Researcher: The target is a DUF2922 domain-containing protein from Granulicatella: MTTTKELKLVFKNADGKHKNLVIAKPAENLDEATVKGAMQKIVNTHAFEKAGKKEFEGVVSAAYVDRTVTQVFKDEK

The starting design is an 82-residue minibinder: SRRFRRTRYIPLPPKKDGEVRYLVIYEYEPGDGGDDDDDNADTFTVTIEPPPKNPKEMLEEKQRELLAALAPLIAPLKKDLQ

What does the site look like?

Modeller: The binder's third strand pairs with the target's strand around N20 and V22. Nearby, binder side chains meet a hydrophobic target surface that includes L21, I23, A38, I42 and F48, bordered by charged K19, K50 and E55. All structures and binding effects here are computed estimates, not measurements. Each step alters the parent sequence, meaning the best design so far.

Researcher: Any binding penalty from K62R+P76A?

Modeller: None predicted, and no bonus, so the parent sequence stays. In a binder loop, arginine keeps lysine's contact with target H46 and adds A47. Alanine gives up proline's slight touch on target K25, and binder I48 loses its hydrogen bond there. These changes may offset each other.

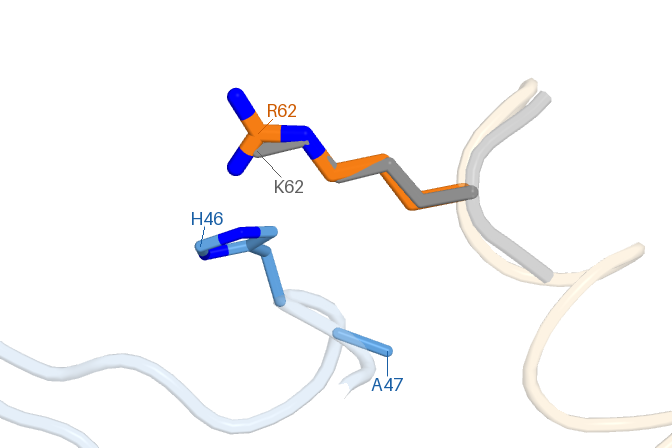
K62R near target H46 and A47, with the old side chain gray, the new one orange and target residues blue. Each close-up shows one of several predicted models, with close polar atoms joined by dashes; the text counts only contacts that most of the models share.

Researcher: How does L73W+A75N affect recognition of the target?

Modeller: Predicted recognition suffers, and the pair is dropped. Binder L73 nestles against target L30, V35 and A38, while binder A75 makes a backbone hydrogen bond with target K25. The variant cannot be placed reliably. Tryptophan may be too bulky, but either replacement could be responsible.

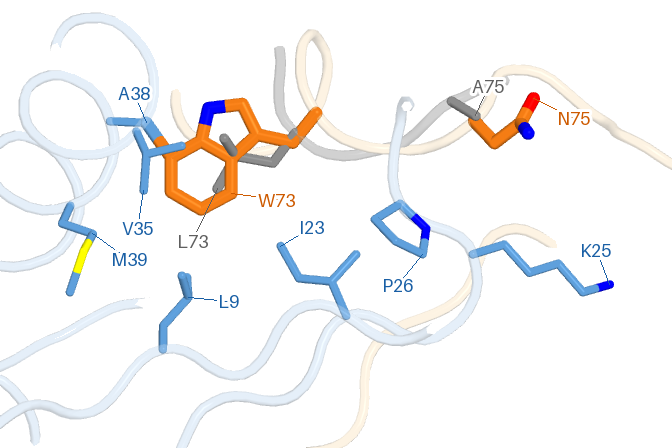
L73W+A75N near target I23, K25, V35 and A38.

Researcher: Should D42N be avoided?

Modeller: Not necessarily; it's predicted to be neutral, though it isn't kept. This binder loop residue retains its backbone bond to target N20. Removing its charge ends both a salt bridge with target K19 and repulsion from target E55, plausibly an even trade.

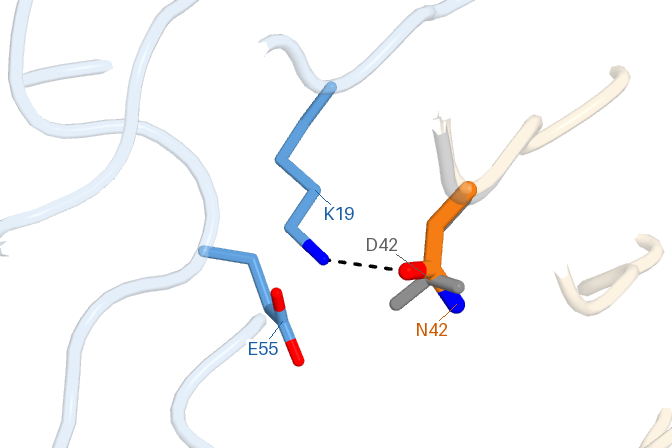
D42N beside target K19 and E55.

Researcher: Identify the impact of I25V+D42F on binding strength.

Modeller: Predicted strength decreases, so neither is retained. Binder I25, in the second strand, rests against target F48. Valine shortens its reach, and phenylalanine cannot form the salt bridge to target K19. Both explanations are tentative, since the variant's placement is uncertain.

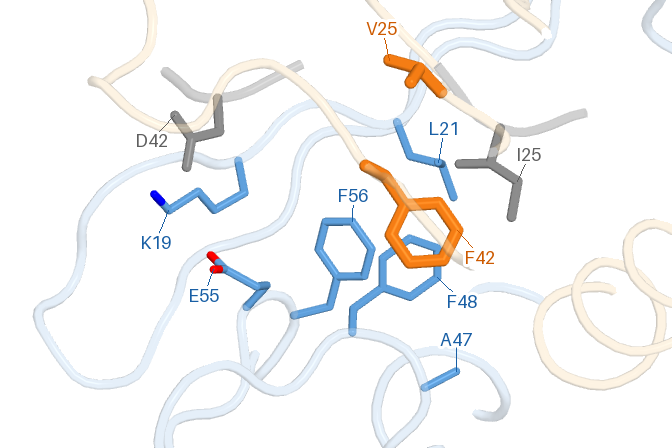
I25V+D42F laid onto the earlier design's pose, near target K19, F48, E55 and F56.

Researcher: Is there a binding penalty from T43F?

Modeller: Yes, a predicted penalty, so threonine stays. From the binder's pairing strand, it touches and hydrogen-bonds to target N20. No dependable complex emerges with phenylalanine, suggesting that a small polar side chain suits this spot better.

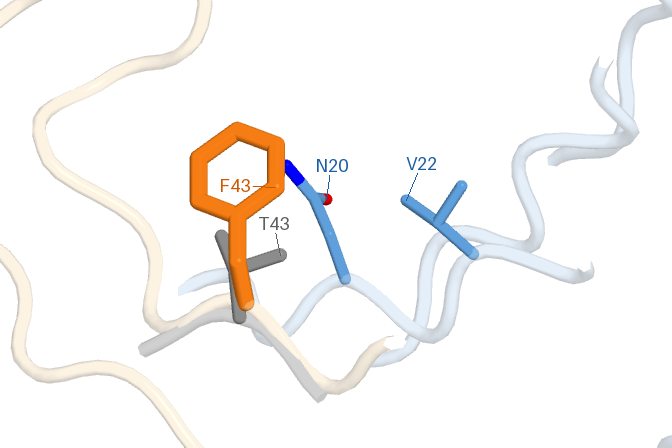
T43F beside target N20 and V22.

Researcher: Could you help me understand what I25Y+T45Y does to recognition?

Modeller: Modelled recognition suffers, and the parent sequence stands. Tyrosine might crowd target F48 where binder I25 fits, while binder T45 only grazes target V22 and A24. Without a trustworthy structure or separate replacements, the cause remains open.

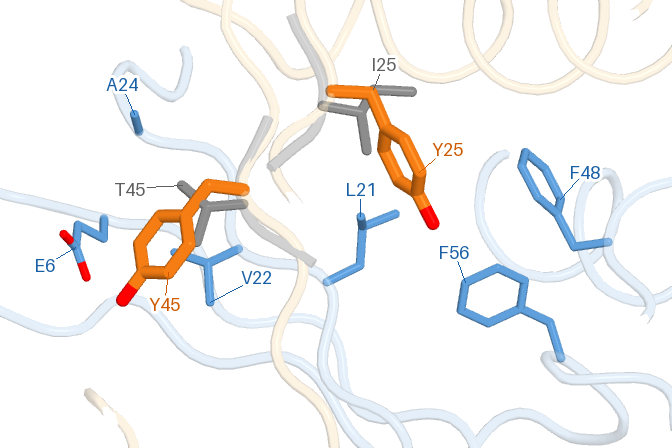
I25Y+T45Y near target V22, A24, F48 and F56.

Researcher: Should T45V+K62Y be avoided?

Modeller: No, it boosts predicted binding and becomes the parent sequence. Tyrosine lies against target H46 and A47, whereas lysine engages only H46. Valine, like threonine, just brushes target V22 and A24, though it may stabilise the binder's strand. Binder P76 also settles against target K25, while binder R8 loosens from target F48 and binder E27 loses its salt bridge to target K50. Neither replacement can take sole credit.

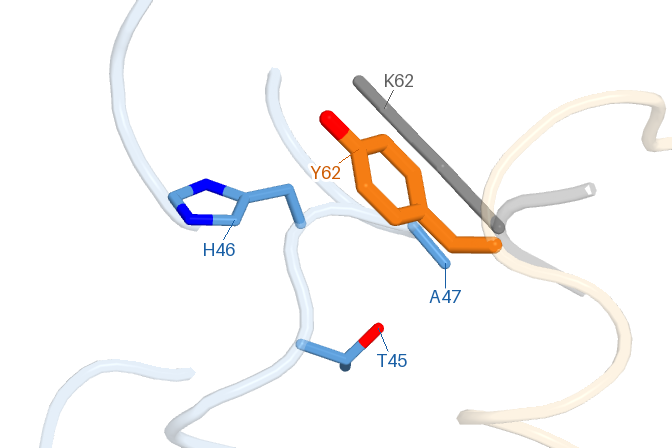
K62Y beside target T45, H46 and A47.

Researcher: What is the impact of R8Y on binding strength?

Modeller: Computed strength is essentially unaffected, so arginine remains. Tyrosine, on the binder's first strand, turns a glancing contact with target F48 into closer packing, and the salt bridge to target K50 returns, without evident benefit.

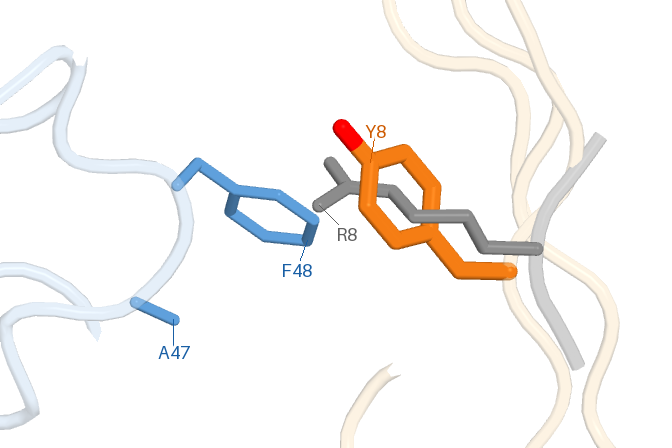
R8Y beside target A47 and F48.

Researcher: Any binding penalty from Y62W+L70I?

Modeller: Yes, a large predicted one, so both are discarded. Tryptophan enlarges the ring facing target H46 and A47. Binder L70 lightly touches target L21, I23 and I42 from the first helix, where beta-branched isoleucine is generally less comfortable. The variant has no reliable bound arrangement to distinguish these possibilities.

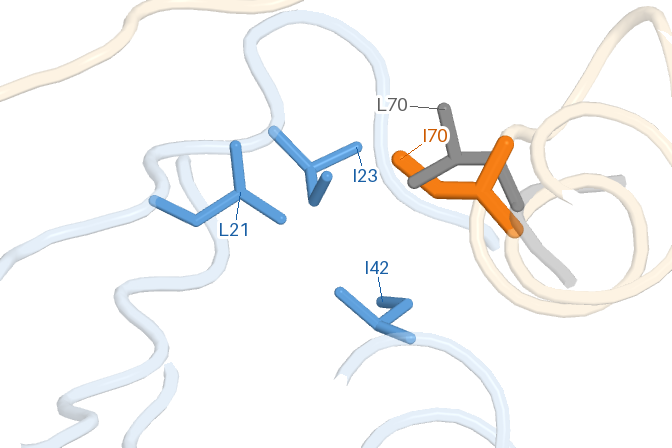
L70I near target L21, I23 and I42.

Researcher: I wonder how I74P affects recognition.

Modeller: Predicted recognition looks much the same, and isoleucine stays. Either residue reaches target I23 from this binder loop. Contacts gained elsewhere with target H18 and I23 may balance those lost with K25.

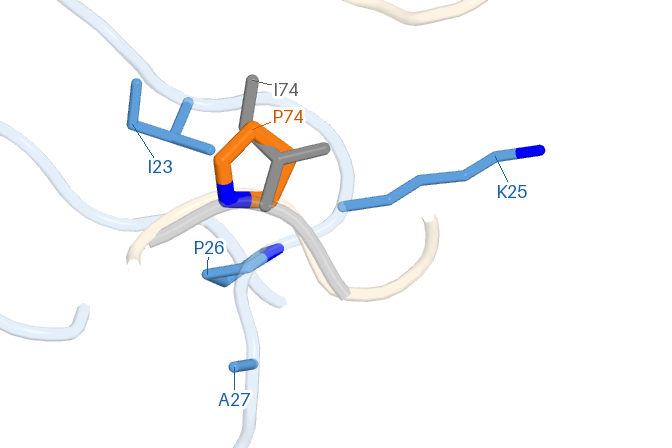
I74P near target I23, K25, P26 and A27.

Researcher: Should F44L+E65F be avoided?

Modeller: Yes, predicted binding drops, so it is set aside. Leucine preserves the binder's strand pairing and still meets target F48 and F56, adding K19. Binder F65, in the first helix, gains packing against target K41 and T45. The contacts don't explain the decline, though losing the aromatic ring at binder position 44 may matter.

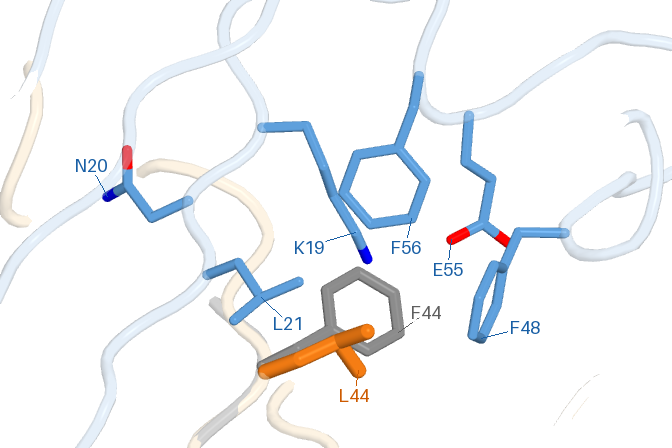
F44L among target K19, F48, E55 and F56.

Researcher: Identify the impact of E61K+L73I on binding strength.

Modeller: Predicted strength increases, making this the parent sequence. Isoleucine keeps the backbone bond to target A27 and the contacts with L30 and A38, while exchanging target V35 for I23. Its shape may fit this hydrophobic patch better. Binder position 61 has no lasting target contact before or after, but its charge reversal could contribute. Binder R5 also comes to rest against target K50.

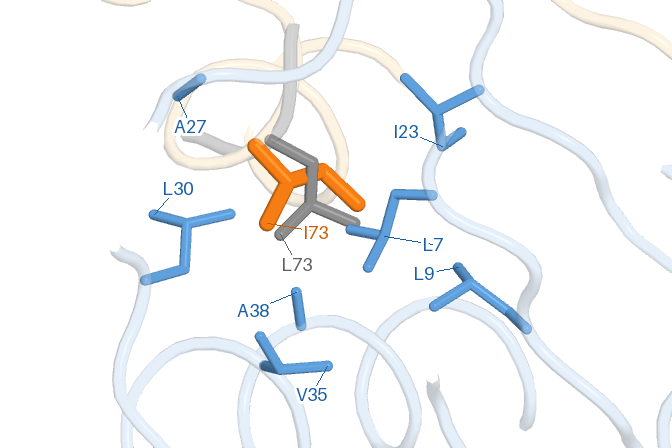
L73I among target I23, A27, L30, V35 and A38.

Researcher: Does R8Y+V45I carry a binding penalty?

Modeller: None is expected, nor a bonus, so neither is adopted. Binder R8 now hydrogen-bonds to the backbone of target A47, and tyrosine trades that for contact with target F48. Isoleucine, like valine, only skims target V22 and A24.

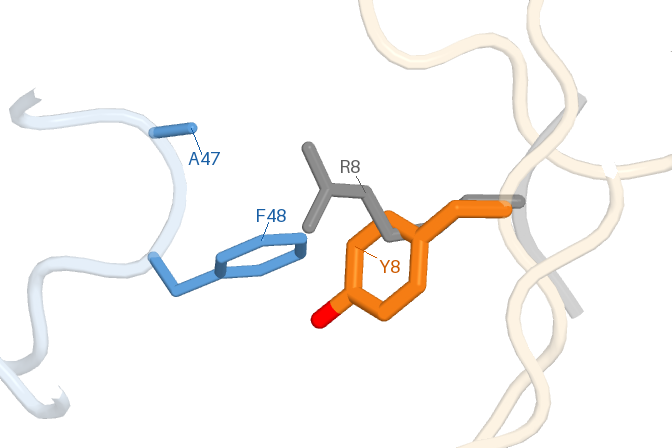
R8Y near target A47 and F48.

Researcher: What happens to recognition with Q63Y+A69G?

Modeller: It looks essentially unchanged in the prediction, and the parent sequence holds. Binder position 63 loses a faint contact with target A47. Glycine loosens the first helix's contact with target K41, and binder L70 eases off target I42. This edge of the interface seems tolerant.

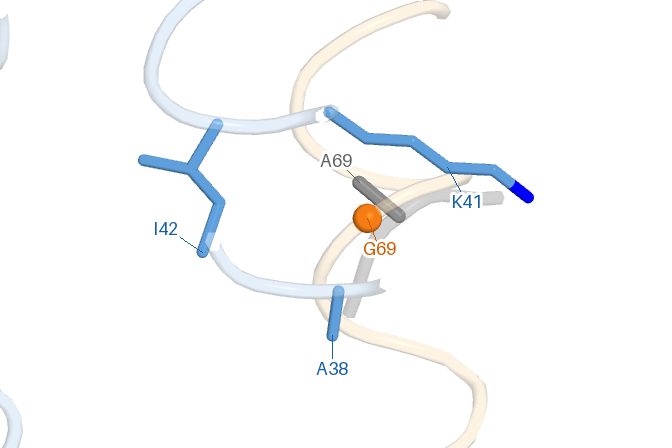
A69G near target A38, K41 and I42.

Researcher: Should R8Y alone be avoided in this parent sequence?

Modeller: Not necessarily; it's again computed as neutral and left out. The hydrogen bond to target A47 again gives way to packing against target F48, suggesting the two arrangements are of similar value.

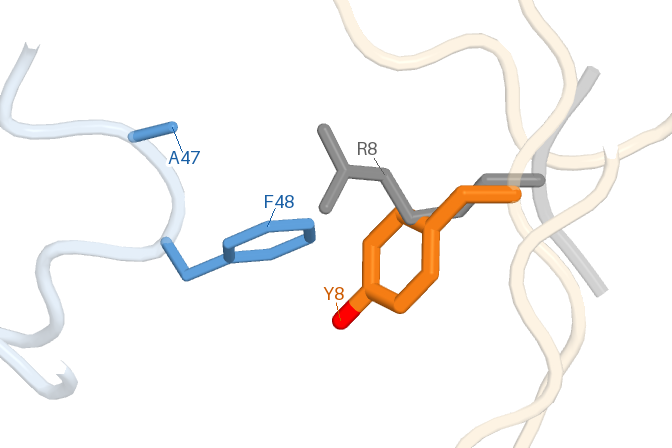
R8Y alongside target A47 and F48.

Researcher: How does V46M+L66N change binding strength?

Modeller: Predicted strength decreases, so the pair is rejected. Methionine keeps the strand's backbone bonds and reaches beyond target L21 to I23 and F48. Asparagine, in the binder's first helix, leaves target F48 for H46. The binder shifts, losing hydrogen bonds to target A47 and K25. Methionine's length or asparagine's polarity could be disturbing the hydrophobic fit.

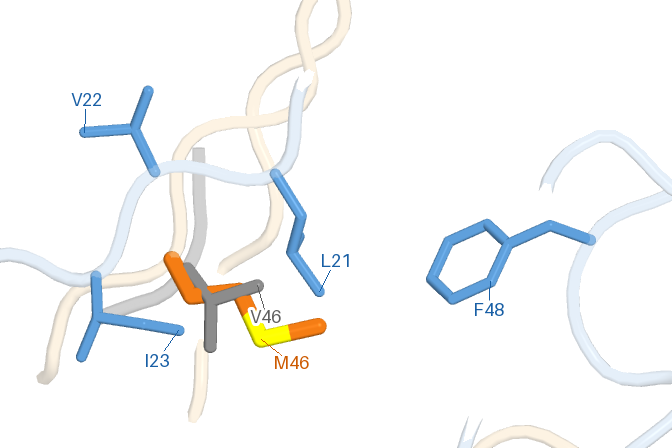
V46M near target L21, V22, I23 and F48.

Researcher: Any binding penalty from V45T+Y62K?

Modeller: Yes, a large predicted penalty, so binder V45 and Y62 stay. This reversal supports the pair's value, but contacts explain little. Y62 has no persistent target contact in this parent sequence, lysine only grazes the loop around target H46, and threonine actually packs more against target V22. An effect on the binder's own fold is possible.

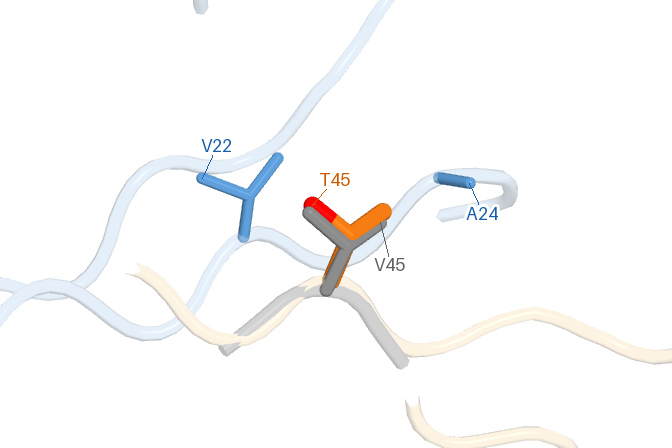
V45T beside target V22 and A24.

Researcher: Help me understand the effect of F44Y on recognition.

Modeller: Predicted recognition improves, and the replacement is kept. The ring still meets target F48, E55 and F56, and the strand pairing survives. A new hydrogen bond to target E55, presumably through the hydroxyl, is a likely reason. Binder E29 also gains a salt bridge with target K50, whose repulsion with binder R5 disappears.

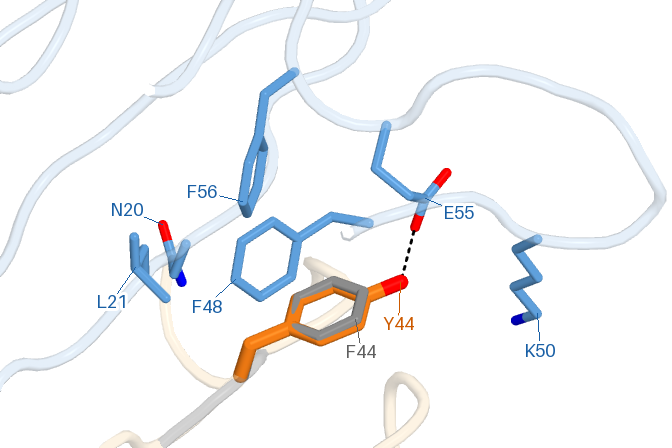
F44Y among target F48, K50, E55 and F56.

Researcher: Which design comes out best overall?

Modeller: The one carrying F44Y+T45V+E61K+K62Y+L73I, predicted to be far better than the start, with a confidently modelled interface: SRRFRRTRYIPLPPKKDGEVRYLVIYEYEPGDGGDDDDDNADTYVVTIEPPPKNPKEMLEKYQRELLAALAPIIAPLKKDLQ

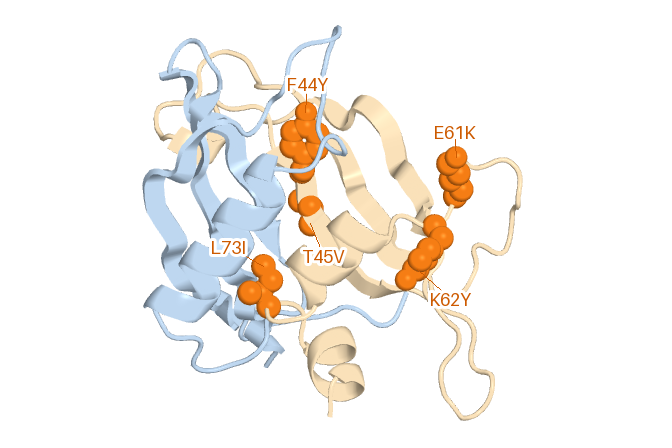
The final complex, with the target pale blue, the binder pale orange and side chains that differ from the start as orange spheres.

Researcher: What does this target want from a binder?

Modeller: The predictions favor a strand whose positions 44 and 46 pair with the backbone of target N20, V22 and A24. Along it, they prefer small, polar T43 and an aromatic Y44 that can hydrogen-bond to target E55. Aliphatic binder residues cover the hydrophobic surface: I25 and L66 at target F48, V46 at target L21, and I73 at target I23, L30 and A38. Binder V45 and Y62 are favored as a pair, as are K61 and I73.

The predictions discourage phenylalanine at binder position 43 and, less certainly because those replacements come in pairs, large rings at 25, 42, 45 or 73, tryptophan at 62, isoleucine at 70 and a polar residue at 66. Extra contacts alone do not reliably improve predicted binding.